Side-chain substitutions in a minibinder against a Methylacidiphilum DUF1844 protein

A histidine, flanked along its helix by methionines, leucines and a phenylalanine, lay at the heart of this site on the DUF1844 domain-containing protein from Methylacidiphilum. All structures and binding effects described here were computed, and none was measured in a laboratory.

Target sequence, possibly a single domain of the protein: MSGSGYTPEEITRNFLGLVMMKYHEVLFLLGILKAPGHELASPKLQEAAEMIDQLEALKVKTQGNLSFEENKTLEHILTELRLSYLKVAKDSESPKEKQSQVEQKLEKPFETDPEKRKFFKSYG

Starting sequence of the 81-residue binder: SEYMKIVAKLIVKRSYFIYKKKGKSKEEALRRIKKLKLGFSSDEIKEIVKDFEDNYDEYKKIFENHPSTKMNEPYLNIIDN

Computed backbone of the complex, before any changes:
């Protein structure tokens, strides 16, 4: 960089660009934001959680150094992403369409079956 | 990493969708999208926007009803100032 370096506006643009990239990546990994021709077979919950953690780290590490608008945007994004993550995680464990049908047929009482607890090798 | 480029293209398309809803010309929208510095040349941005236009109905459904569109609009306002 032989010039003046970065203006405050360029820094804000780059910071918010990074935040918005992660925001959209999380939405894509959760299956909330669809990309024609690139749809995921299922949500990538672990990767989404890791990126939310990265945004949290950004918020913590930039504490006291953000403009009102930057901080407001980051707070709003994190609130939305946490809620979206929880909703998608719940739907993946108990989707009304699939899990309740499967669980009705196979295992809700079976998981609490005392005979299964007598010998639970995967826990011991 | 391949999905990072996929998402960057979605940001281009969503930003274009928002700028057109705000009444910006195509040329003005393209100029503003270049300022987002998503790693695309001007020619690449034109190609991405052409793909959006060629598949407008599908992308409109994705973006118009998506709650994140509200978040992208304030971000673009900051960039434009």

The binder's first helix lay against that histidine, His24, and against target Met21 and Phe28. Its third helix met the target loop around Pro36, and its fourth covered target Leu16, Met20 and Tyr23. Each variant was built on the current lead, initially the starting design, and compared with it.

The variant Y3D, K35E, H66Y was predicted to impair binding and was dropped. Binder Tyr3 had packed against target Phe28, Leu29 and Met51 and hydrogen-bonded to Glu47. The smaller aspartate retained only Phe28 and formed a salt bridge to target Lys44. Binder Tyr66 reached target Leu27 but lacked the histidine's hydrogen bonds to the backbone of Ile32 and Leu33, while position 35 still only grazed target Arg13. Lost packing and lost hydrogen bonds may both have contributed.

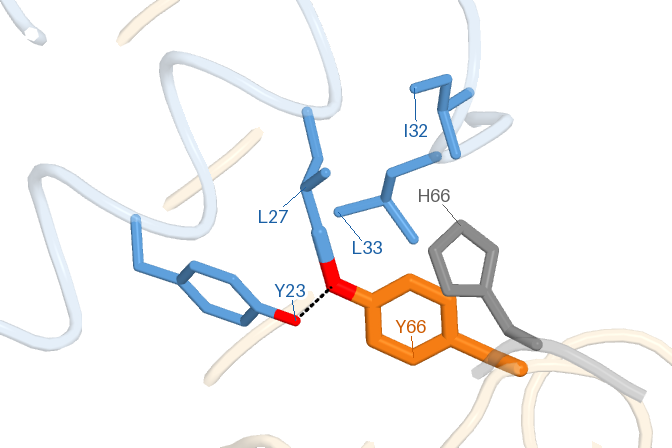
H66Y beside target Tyr23, Leu27, Ile32 and Leu33, with the old side chain gray, the new one orange and target residues blue. Dashes in these pictures mark polar contacts in a single prediction; a bond that most other predictions lack is treated as absent in the text.

With V7N and P74M, predicted binding was essentially unchanged, and the lead stayed. Binder Asn7 kept the valine's contacts with target His24, Glu25 and Phe28 but lost Met21, and binder Met74 only brushed target Thr73 and His76. A compact polar residue thus seemed tolerable at position 7.

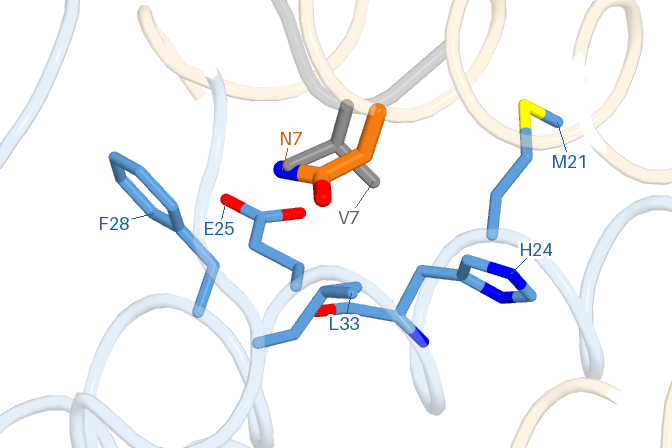
V7N with target Met21, His24, Glu25, Phe28 and Leu33.

Combining V7Y and Y75R was predicted to impair binding severely, and the pair was discarded. Binder Val7 had nestled among target Met21, His24, Glu25 and Phe28, and binder Tyr75 had covered target Leu16, Gly17 and Met20. The variant could not be placed reliably on the target, so its contacts were unknown. Crowding at position 7 and a charge on the nonpolar patch under position 75 were both plausible causes.

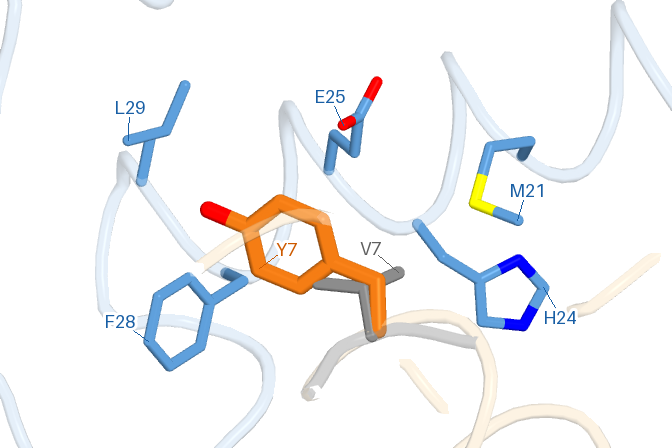
V7Y, laid onto the earlier design's pose, with target Met21, His24, Glu25, Phe28 and Leu29.

The I6Y, L10I variant was predicted to bind much more weakly and was not kept. In the first helix, binder Tyr6 retained the isoleucine's contact with target His38 but lost Phe28. One turn along, binder Ile10 held target Leu33 but lost Ala35. The changed shapes may have fitted this nonpolar surface less closely.

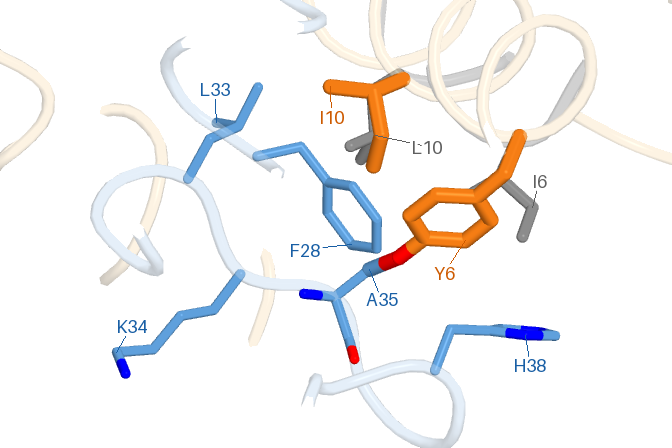
I6Y and L10I with target Phe28, Leu33, Lys34, Ala35 and His38.

K35R alone left predicted binding about the same and was not adopted. Binder Lys35, in the second helix, had scarcely reached target Arg13. The arginine brought its positive charge close to that residue, with no evident penalty at this peripheral position.

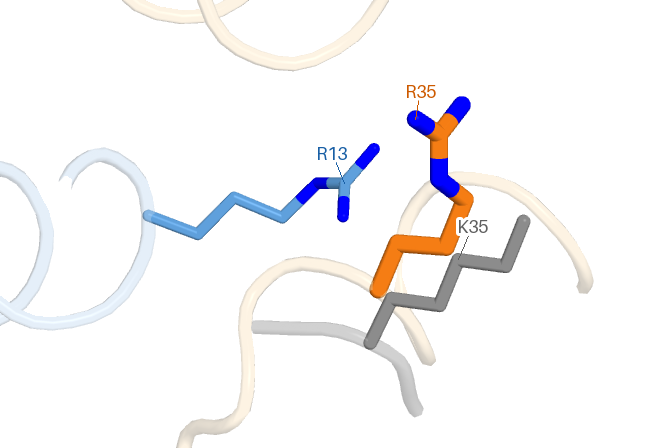
K35R near target Arg13.

Together, M4Y, H66N and N72L were predicted to improve binding, and this variant became the current lead. Binder Tyr4 packed against target Met21 and binder Leu72 against target His24, where the old side chains had made only glancing contact. In the loop before the fourth helix, binder Asn66 still lay against target Ile32 and Leu33 and kept the backbone hydrogen bond to Ile32, though not to Leu33. Added packing could explain the gain, but no substitution was tested alone.

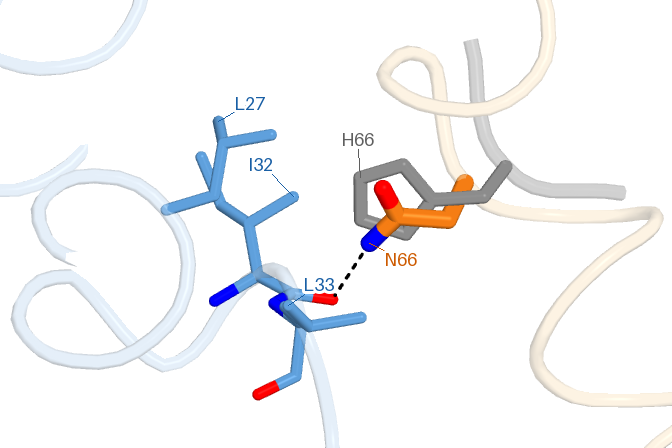
H66N with target Leu27, Ile32 and Leu33.

E2D made no appreciable difference to predicted binding and was set aside. Near the binder's N-terminus, Glu2 had sat close to the like-charged target Glu47, whereas the shorter aspartate made no lasting contact. Any repulsion there was probably minor.

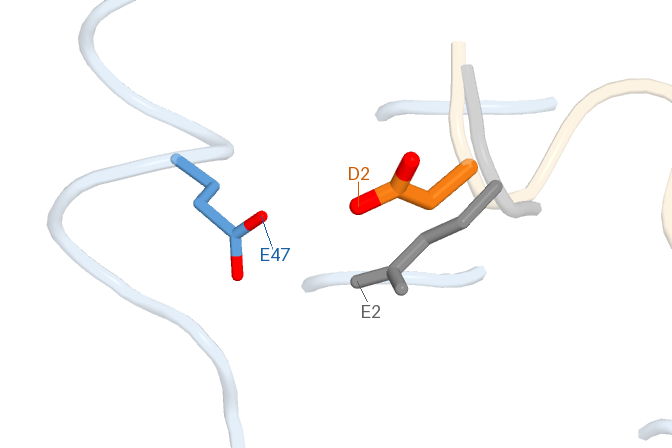
E2D near target Glu47.

The K37R, P74E variant was predicted to bind more tightly and took over as the current lead. Binder Lys37, in a loop, had grazed target Asn14, and the arginine lay near the similarly charged target Arg13. Neither proline nor glutamate at binder position 74 touched the target consistently. The contacts did not explain the gain, although replacing proline might have steadied the fourth helix.

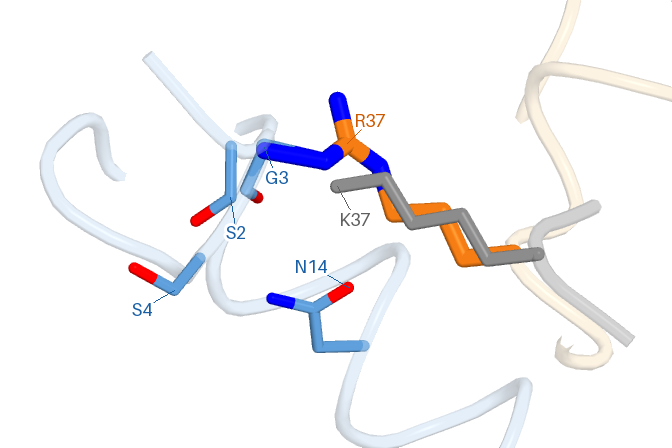
K37R with target Ser2, Gly3, Ser4 and Asn14.

For L10W with E58M, predicted binding was little changed, and neither was retained. Binder Trp10 kept the leucine's contacts with target Leu33 and Ala35, reached His24 and hydrogen-bonded to the backbone of Lys34. Binder Met58 stayed on target Pro36 without the glutamate's charge near target Glu39. However, binder Ile62 lost target Lys34 and binder Ser68 lost target Tyr23, so gains and losses may have cancelled.

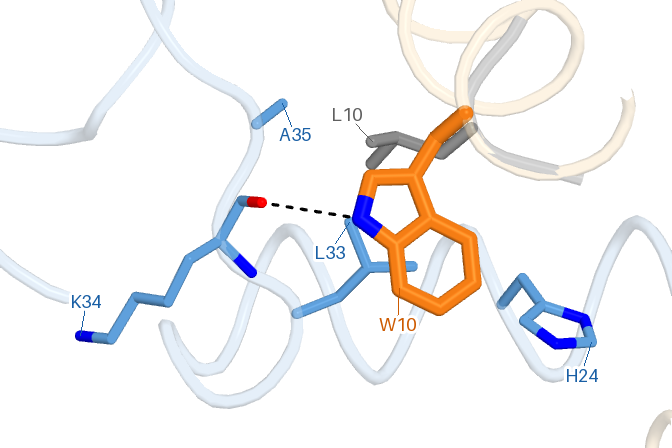
L10W with target His24, Leu33, Lys34 and Ala35.

R37Q was predicted to bind about as tightly as the current lead, which stayed in place. The binder's glutamine removed the positive charge near target Arg13 and only skimmed Asn14. Arginine therefore seemed dispensable here, which pointed indirectly to P74E as the source of the earlier gain.

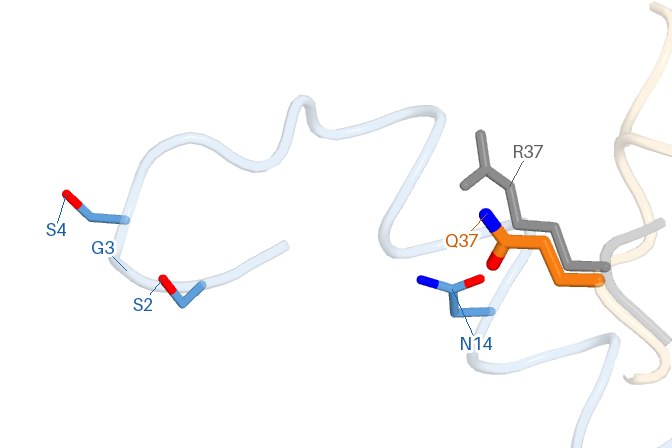
R37Q with target Ser2, Gly3, Ser4 and Asn14.

R14Q was predicted to improve binding and was carried forward. Both arginine and glutamine at this first-helix position hydrogen-bonded to target His24. New contacts appeared elsewhere, from binder Phe63 to target Leu33, binder Pro67 to target Glu80 and binder Ser68 to target His24. A shorter, uncharged partner for the histidine may have let neighbouring parts of the binder settle closer.

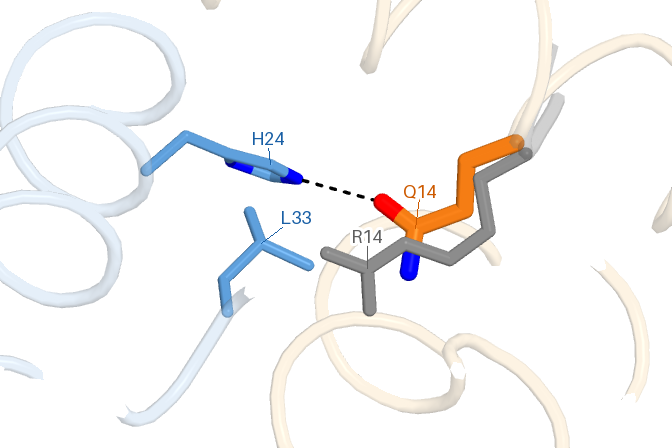
R14Q with target His24 and Leu33.

The variant L10F, F63D, I79M was predicted to bind more weakly and was rejected. Binder Phe10 preserved the contacts with target Leu33 and Ala35, and binder Met79 that with target Arg13. Binder Asp63, however, gave up the phenylalanine's packing on target Leu33. Binder Ser68 gained a hydrogen bond to target His24, but binder Asn66 lost its bond to the target backbone, and binder Ala8 and Pro67 lost their packing. Charge near a hydrophobic loop was a possible cause, though not an isolated one.

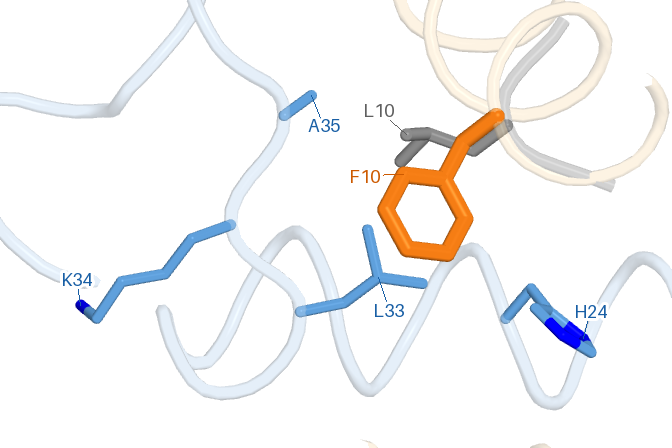
L10F with target His24, Leu33, Lys34 and Ala35.

E58L with L72Y had no clear effect on predicted binding, leaving the lead as it was. Binder Leu58 rested on target Pro36 as the glutamate had, without its charge. Binder Tyr72 packed against target Met20 and His24, which Leu72 only brushed in the current lead. Binder Ala8 and Phe63 lost their contacts, perhaps offsetting the larger ring's contribution.

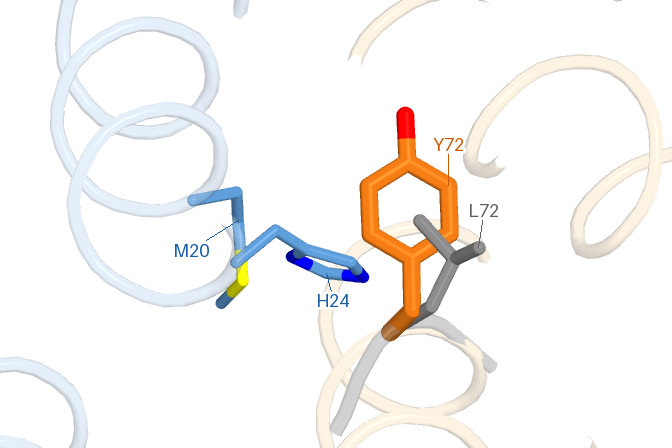
L72Y with target Met20 and His24.

Introducing R37K, G39S and Y75F left predicted binding at a similar level, and none was kept. Binder loop residues Lys37 and Ser39 made no persistent contact. Binder Phe75 covered target Leu16, Gly17 and Met20 as the tyrosine had, but lacked the hydroxyl for its hydrogen bond to the backbone of target Arg13. The ring appeared to matter more than that bond.

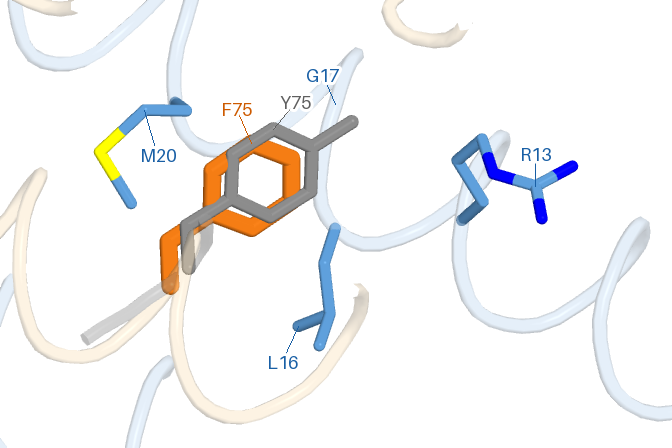
Y75F with target Arg13, Leu16, Gly17 and Met20.

The combination Y4I, Y59R, S68N was predicted to impair binding and was abandoned. Binder Ile4 still met target Met21, and binder Asn68 added packing on target Leu27 and a hydrogen bond to His24. Binder Arg59 lost the tyrosine's contact with target Pro36, and binder Glu58 lost that proline too, while binder Ser1 and Ala8 parted from target Glu25 and Met21. Aromatic rings pack well against proline, so uncovering Pro36 may have outweighed the gains.

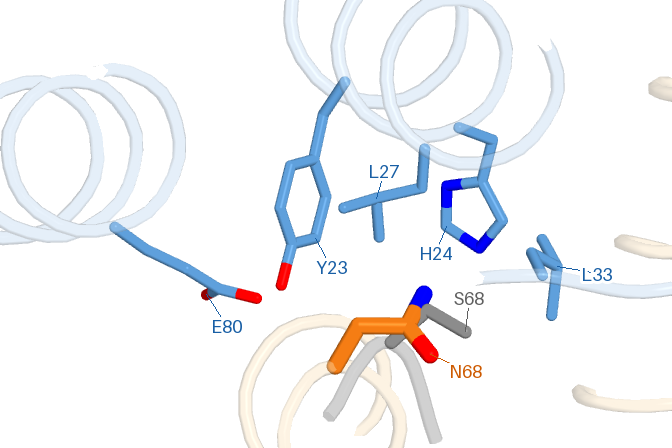
S68N with target Tyr23, His24, Leu27, Leu33 and Glu80.

With S1E and L10I, predicted binding held about steady, and the lead was retained. Binder Glu1 lost the serine's hydrogen bond to target Glu25, while binder Ile10 kept both target Leu33 and Ala35. This tolerance suggested that I6Y had caused the large earlier loss, although the background and accompanying substitution differed.

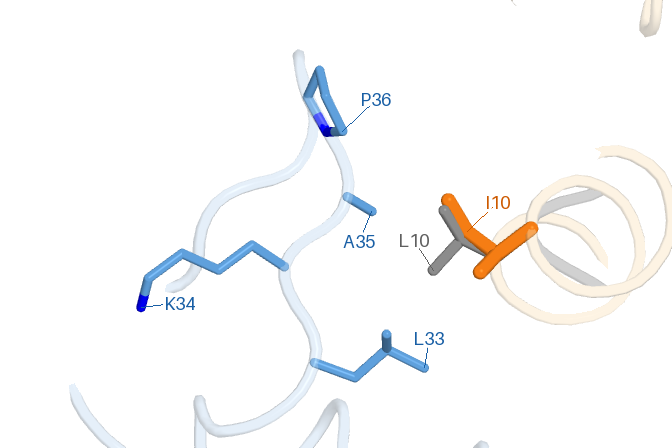
L10I with target Leu33, Lys34, Ala35 and Pro36.

The best design overall carried M4Y, R14Q, K37R, H66N, N72L and P74E. It had a confidently modelled interface and was predicted to bind much more tightly than the starting design.

Final sequence: SEYYKIVAKLIVKQSYFIYKKKGKSKEEALRRIKKLRLGFSSDEIKEIVKDFEDNYDEYKKIFENNPSTKMLEEYLNIIDN

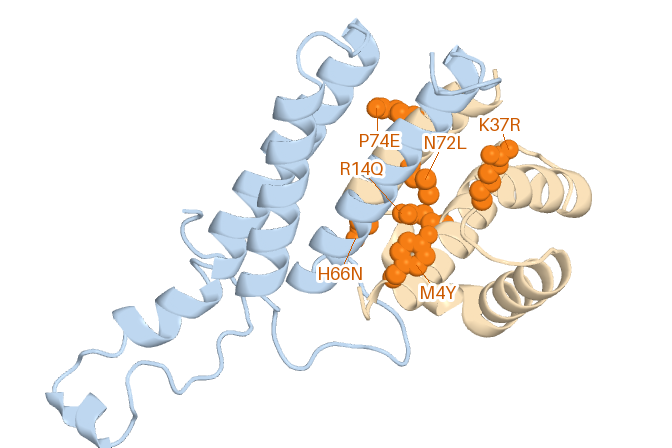
The final complex, with the target pale blue, the binder pale orange and side chains that differ from the start as orange spheres.

Overall, the predictions favored broad nonpolar coverage with a few neutral hydrogen-bonding groups. The binder's first helix carried much of the interface through aromatic Tyr3 and Tyr4, compact Ile6, Val7 and Ile11, and a hydrophobic residue of adaptable size at position 10. Glutamine at binder position 14, facing target His24, was the only substitution predicted to help on its own. Binder Tyr59, Ile62 and Phe63 covered the target loop from Leu33 to Pro36, with a modest polar residue at position 66 bonding to the backbone of target Ile32. In the fourth helix, binder Met71 and an aromatic ring at position 75 lay over target Met20.

Variants with a charged residue in place of an aromatic at binder position 3, 59, 63 or 75, or with tyrosine at position 6, 7 or 66, were predicted to bind more weakly. Those choices looked best avoided, although each was tested only alongside other substitutions. Adjusting like-charge pairs at the rim, at binder positions 2, 37 and 58, brought no consistent predicted benefit.